# An antibody Fv against the delta subunit of 2-oxoglutarate oxidoreductase

The target was the delta subunit of a bacterial 2-oxoglutarate oxidoreductase. Its site combined two short helical stretches with neighbouring loops, offering aromatic and aliphatic side chains alongside charged ones.

Target sequence: MAFGKIKEITGVVTINKSWCKGCGFCVNYCPTDALAMSSEYNAKGYHPPFVKSPDDCRNCDFCQTICPEFAIYVTRKAEQEENENA

Starting antibody: VH: DVQLVESGGGLVQPGGSLRLSCTVSGITVSDFRMTWVRQAPGKGLEYIGYISINGFTDYADSVKGRFTISKDTSKNTVYLQMNSLRAEDTAVYYCARDDKYTIGPDLWGQGTLVTVSS VL: DIQMTQSPSTLSASVGDRVTITCQSSQNISNNNILSWYQQKPGKAPKLLIYWADNLQSGVPSRFSGSGSGTEFTLTISSLQPDDFATYYCAGRYPFEGVTFGQGTKLEIK

In silico complex, binder last:
Amino acid sequence: MAFGKIKEITGVVTINKSWCKGCGFCVNYCPTDALAMSSEYNAKGYHPPFVKSPDDCRNCDFCQTICPEFAIYVTRKAEQEENENA
Amino acid sequence: DVQLVESGGGLVQPGGSLRLSCTVSGITVSDFRMTWVRQAPGKGLEYIGYISINGFTDYADSVKGRFTISKDTSKNTVYLQMNSLRAEDTAVYYCARDDKYTIGPDLWGQGTLVTVSS
Amino acid sequence: DIQMTQSPSTLSASVGDRVTITCQSSQNISNNNILSWYQQKPGKAPKLLIYWADNLQSGVPSRFSGSGSGTEFTLTISSLQPDDFATYYCAGRYPFEGVTFGQGTKLEIK
Repeated sequence: MAFGKIKEITGVVTINKSWCKGCGFCVNYCPTDALAMSSEYNAKGYHPPFVKSPDDCRNCDFCQTICPEFAIYVTRKAEQEENENA
Repeated sequence: DVQLVESGGGLVQPGGSLRLSCTVSGITVSDFRMTWVRQAPGKGLEYIGYISINGFTDYADSVKGRFTISKDTSKNTVYLQMNSLRAEDTAVYYCARDDKYTIGPDLWGQGTLVTVSS
Repeated sequence: DIQMTQSPSTLSASVGDRVTITCQSSQNISNNNILSWYQQKPGKAPKLLIYWADNLQSGVPSRFSGSGSGTEFTLTISSLQPDDFATYYCAGRYPFEGVTFGQGTKLEIK
């Protein structure tokens, strides 16, 4: 079994759209601009964010820390198999 | 290859206004978050504010309400409009590119000196 | 207000010495590790050395290293060279405050 190495660590953003009240703080303060506001409405009538550029997420935790509704969080992307070259 | 050049510094009286420019070559300014940092003579670095890729701006409390960051994509240029200048604003002003991998300034201009004095 | 405190403020050392500069944050920085180190020589712009606490920027000599997490971080120069006499700044990222710089550490020749 080949043993892969971590080449790059990125985050996976999870959004609970039903909790979001559309303030846009997570989008505005994202240092890589990985998020955007969607045109859809949640059940409360707000526009939640979505992840427009998942590969740009650097797992910095800005979005989950700044969200007043706790509607967004980031988890470390699972390790991916990497080519092992010697 | 990539170059940031600040200009527009000079002597200005207290209460006056001045606009600094950061002209960028080798990259498209709209692809990056751009940051202003200043340094008073003999002092440390002070973060001023930034403009995001999408045009959102935010500022340090010391300059909020007096300074405005903007950009002109057709000229590949970022601006710092400074109003109601005070002696405490005397500094070298740097513009810098924020990088998405380092999450912070990784490339800086040479700076331009602003002197606020009677 | 978030404070970023470096120590020492001034450090005298000789070529070949191992040098350690510390940076202490009044609050945890983002992800406990979004902290950078910059080198600045007189009349020049700062130069990025270390990002994410311990990642060496491209083109920076391997004698520079960083460590730390949360509120306490260090920059180490393993064998000081003449080109390393400069002022060093840490810079931390915070969710609500953007970037905060330390006050600087001036590294002088002994």

Residues are numbered sequentially along each chain, not by an antibody convention. All structures and binding effects were computed, not measured. Each design was built on and compared with the baseline, the best design up to that point.

## Light-chain R93L

Light-chain R93, in CDR-L3, rested against target F62. Owing to R93L, the modelled complex strengthened, and this design became the baseline. The leucine touched target P31 as well as F62, while light-chain N32 gained hydrogen bonds to the backbone of target R58 and N59. A compact hydrocarbon probably suited the two nonpolar rings better than a charged arginine.

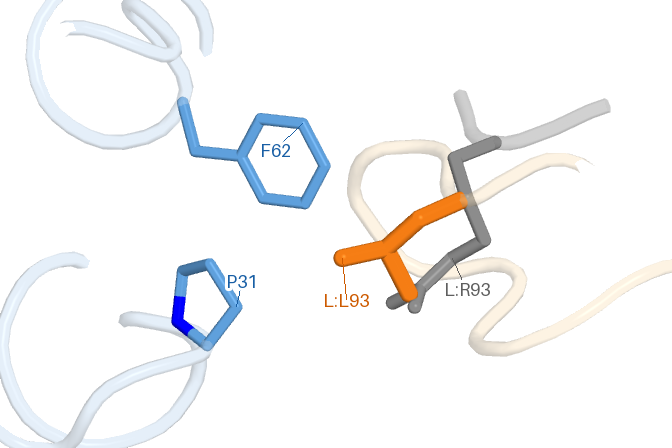
Light-chain R93L beside target P31 and F62, with the old side chain gray, the new one orange and target residues blue. In every panel, a dashed line is a polar contact in that particular model; the text counts only contacts that most of the models share.

## Light-chain Y94L

The adjacent light-chain Y94 only grazed target F62. Introducing Y94L gave looser predicted binding, and the tyrosine was kept. Leucine grazed F62 too, but CDR-L1 lost contacts with target R58, D61 and F62, although heavy-chain N54 gained a hydrogen bond. The tyrosine may have supported the neighbouring loop.

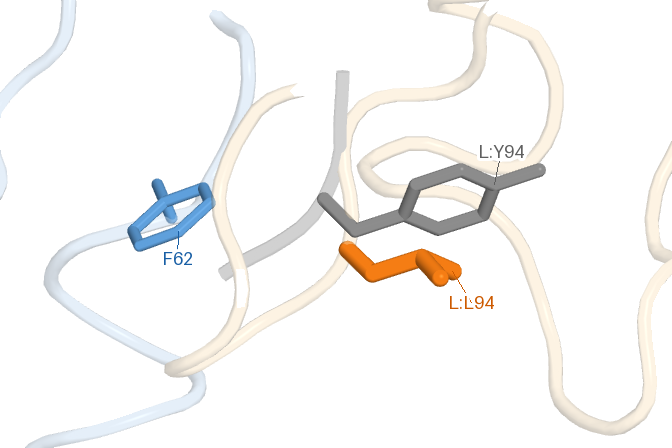
Light-chain Y94L near target F62.

## Heavy-chain N54R and light-chain S30T/Y94L

Heavy-chain N54, in CDR-H2, hydrogen-bonded to target K52, while light-chain S30 lay against target F62 and Y94 brushed it. The N54R/S30T/Y94L variant, set against the baseline, was a far weaker predicted binder and was dropped. No reliable binding arrangement emerged. Arginine near K52 could have been repelled, and Y94L had already been unfavorable alone, but the blame could not be apportioned.

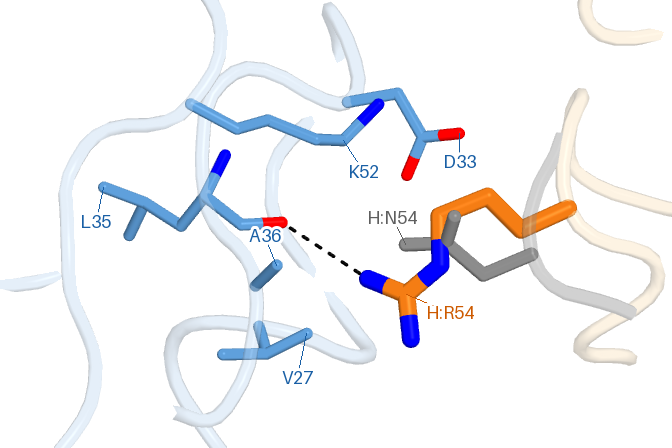
Heavy-chain N54R with target V27, D33, L35, A36 and K52.

## Light-chain P95I

Light-chain P95, in CDR-L3, contacted target F62. Predicted binding by the P95I variant resembled that of the baseline, which stood. Isoleucine extended the contact to target T65 and I66, but contacts with Y29, R58 and D61 disappeared elsewhere, perhaps cancelling the gain.

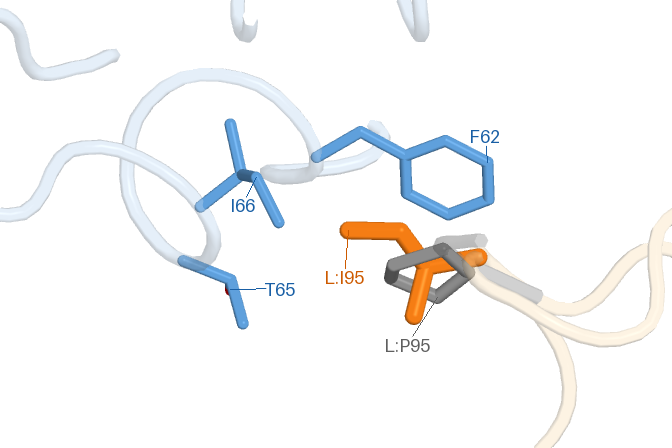
Light-chain P95I with target F62, T65 and I66.

## Light-chain N32L/D54E/F96W

Light-chain N32 touched target I9 and N59 and hydrogen-bonded to the R58 and N59 backbone. Light-chain D54 had no lasting contact, and F96 lay against target Y29 and I66. With N32L/D54E/F96W, the modelled complex held much as before, and none was adopted. Leucine traded the hydrogen bonds for packing against target R58, N59 and C60, glutamate stayed unengaged, and tryptophan additionally reached target F25. Gains and losses may have balanced.

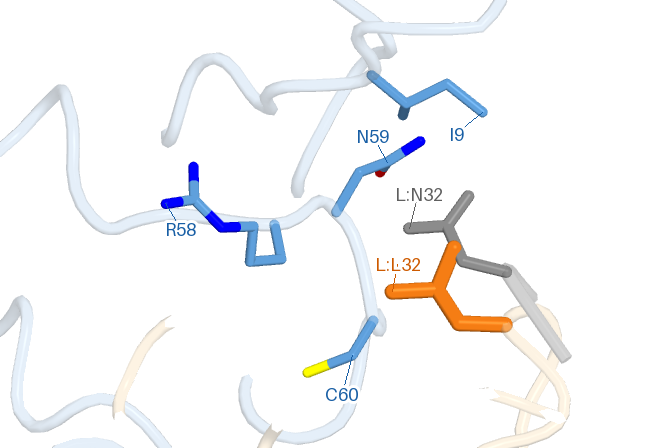
Light-chain N32L with target I9, R58, N59 and C60.

## Heavy-chain I53P and light-chain N31K/P95I

Heavy-chain I53 touched target D33 and formed a backbone hydrogen bond with it. Light-chain N31 bonded to the target N59 backbone and touched C60 and D61, while light-chain P95 met F62. Introducing I53P/N31K/P95I gave tighter predicted binding, and all three entered the baseline.

Proline kept the D33 contact without the hydrogen bond, lysine only skimmed target N59, C60 and D61, and isoleucine spanned target Y29, F62 and I66. Proline may have stiffened CDR-H2, but no substitution could be credited individually, and P95I alone had made little difference.

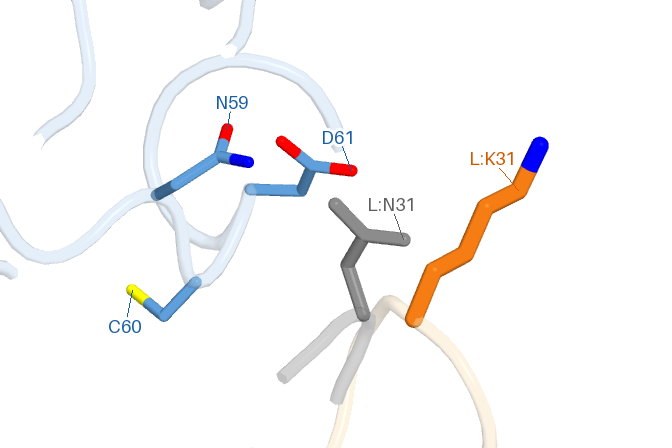
Light-chain N31K with target N59, C60 and D61.

## Light-chain I95L

Light-chain I95 now rested on target Y29, F62 and I66. The I95L variant, set against the baseline, was an equivalent predicted binder, so isoleucine stayed. Leucine retained those partners and added T65, suggesting that this largely nonpolar patch accepted either branching pattern.

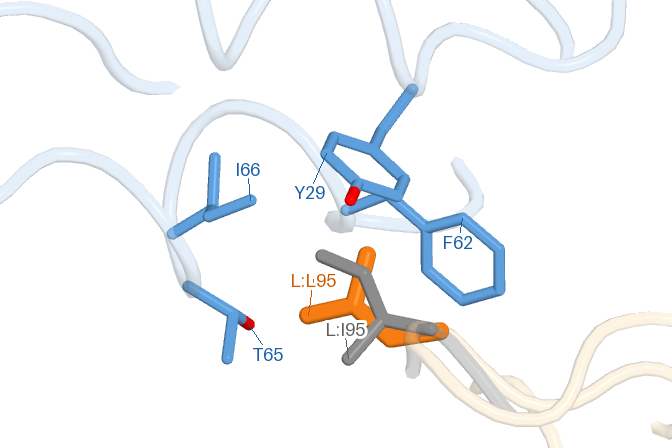
Light-chain I95L with target Y29, F62, T65 and I66.

## Light-chain K31N

Light-chain K31, in CDR-L1, made only glancing contact with target N59, C60 and D61. Predicted binding by the K31N variant matched that of the baseline, and lysine remained. The antibody shifted on the target, leaving asparagine in faint contact with I9, R58, N59 and C60. The lysine therefore seemed dispensable.

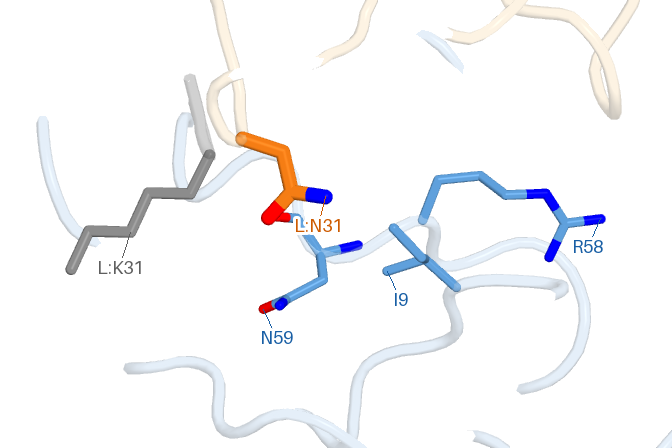
Light-chain K31N with target I9, R58 and N59, the old binder superimposed on the new pose.

## Heavy-chain K100E

Heavy-chain K100, in CDR-H3, formed a salt bridge with target D56. Owing to K100E, the modelled complex weakened, and the substitution was discarded. Glutamate touched target T32 but placed its negative charge close to D56. Exchanging attraction for repulsion was the likely cost.

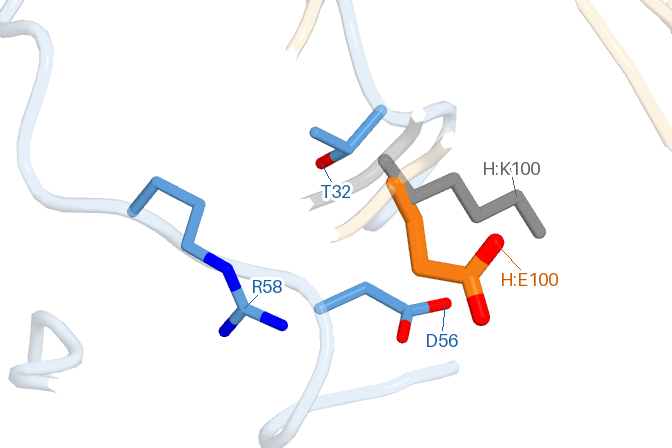
Heavy-chain K100E with target T32, D56 and R58.

## Heavy-chain Y101N

Heavy-chain Y101 leaned on target I6 and R58. Introducing Y101N left predicted binding steady and the baseline unchanged. Asparagine hydrogen-bonded to R58, a polar contact that apparently made up for the lost aromatic packing.

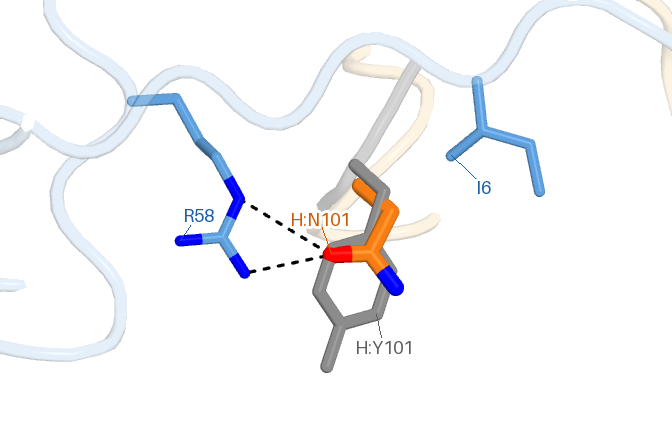
Heavy-chain Y101N with target I6 and R58.

## Light-chain N32P

In this baseline, light-chain N32 merely brushed target C60. The N32P variant was predicted to bind about as well and was not retained. Proline lightly touched target R58 and C60. With asparagine so loosely engaged, there was probably little to lose.

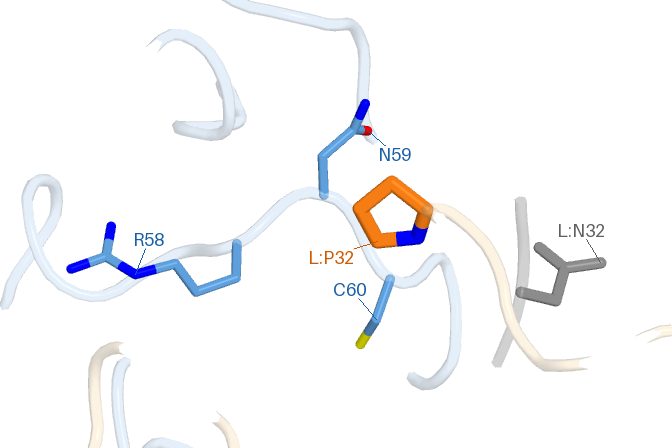
Light-chain N32P with target R58, N59 and C60, the old binder superimposed on the new pose.

## Light-chain L56A

Light-chain L56, in CDR-L2, had no persistent target contact. Predicted binding by the L56A variant resembled that of the baseline, which was kept. Alanine was equally unengaged, consistent with a position outside the interface.

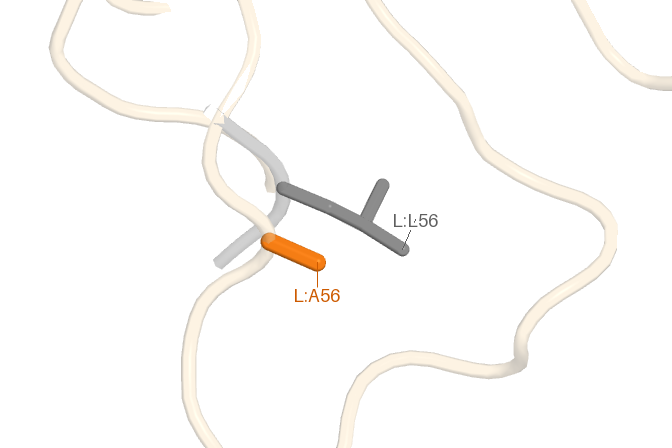
Light-chain L56A, with no target residue close enough to be drawn.

## Heavy-chain D58N

Heavy-chain D58, in CDR-H2, grazed target Y29. Owing to D58N, the modelled complex strengthened, giving a new baseline. Asparagine also only grazed Y29, while light-chain I95 exchanged target I66 for T65. These contacts did not explain the gain, though a neutral amide may have been easier than a carboxylate to shield from water beside the ring.

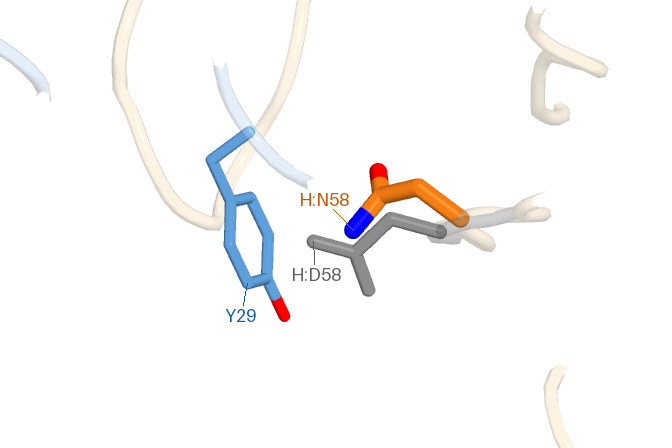
Heavy-chain D58N near target Y29.

## Light-chain F96V

Light-chain F96, in CDR-L3, sat against target Y29 and I66. Introducing F96V left predicted binding about level, and phenylalanine stayed. The smaller valine hardly reached either residue, suggesting that close aromatic packing here was not essential.

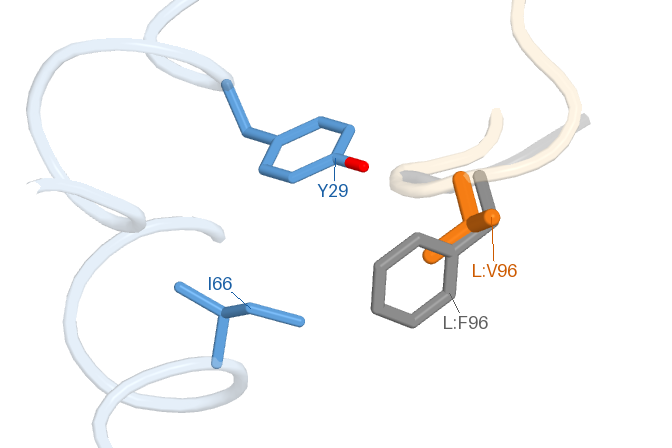
Light-chain F96V with target Y29 and I66.

## Light-chain K31N with heavy-chain N58 in place

Light-chain K31 now contacted target D61. The K31N variant, set against this baseline, was again an equivalent predicted binder and was not adopted. Asparagine hydrogen-bonded to the target N59 backbone, made a backbone-to-backbone bond with C60, and touched C60 and D61. The extra bonds may simply have replaced those otherwise made with water.

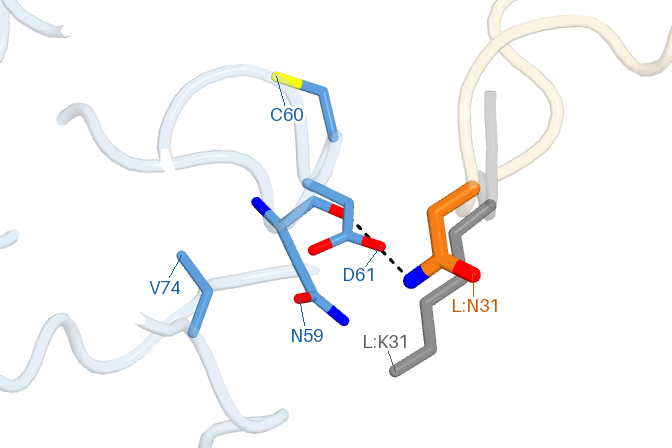
Light-chain K31N with target N59, C60, D61 and V74.

## What the target wants from a binder

The best design combined heavy-chain I53P/D58N with light-chain N31K/R93L/P95I. Its predicted binding far surpassed that of the starting antibody, and its interface was modelled with confidence.

Final antibody: VH: DVQLVESGGGLVQPGGSLRLSCTVSGITVSDFRMTWVRQAPGKGLEYIGYISPNGFTNYADSVKGRFTISKDTSKNTVYLQMNSLRAEDTAVYYCARDDKYTIGPDLWGQGTLVTVSS VL: DIQMTQSPSTLSASVGDRVTITCQSSQNISKNNILSWYQQKPGKAPKLLIYWADNLQSGVPSRFSGSGSGTEFTLTISSLQPDDFATYYCAGLYIFEGVTFGQGTKLEIK

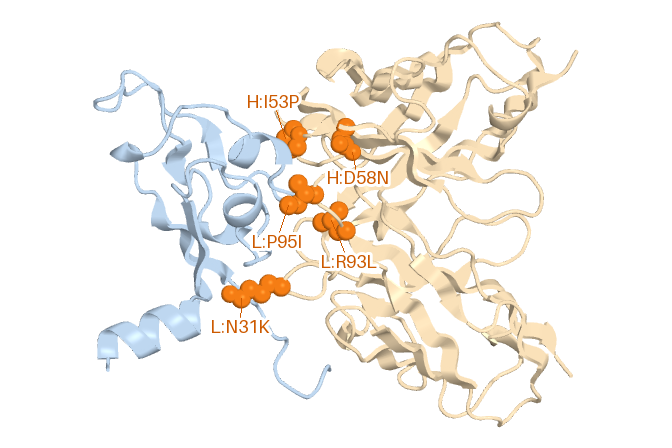
The final complex, with the target pale blue, the antibody pale orange and side chains differing from the start as orange spheres.

The predictions favored a nonpolar CDR-L3, above all leucine at light-chain 93 against target P31 and F62. Light-chain 95 and 96 covered the patch around target Y29, T65 and I66 and tolerated several hydrophobic shapes. In CDR-H3, lysine was preferred at heavy-chain 100, opposite target D56, while heavy-chain 101 could meet R58 with either a ring or an amide. In CDR-H2, neutral asparagine was favored over aspartate at heavy-chain 58, and proline at 53 had support only in combination.

Heavy-chain R33, F56 and I103 and light-chain W52 also carried the interface, although their preferences went untested. Light-chain 31, 32 and 56 were permissive. The predictions argued against a negative charge facing target D56, against replacing light-chain Y94 with leucine, and most strongly against combining that substitution with heavy-chain N54R and light-chain S30T.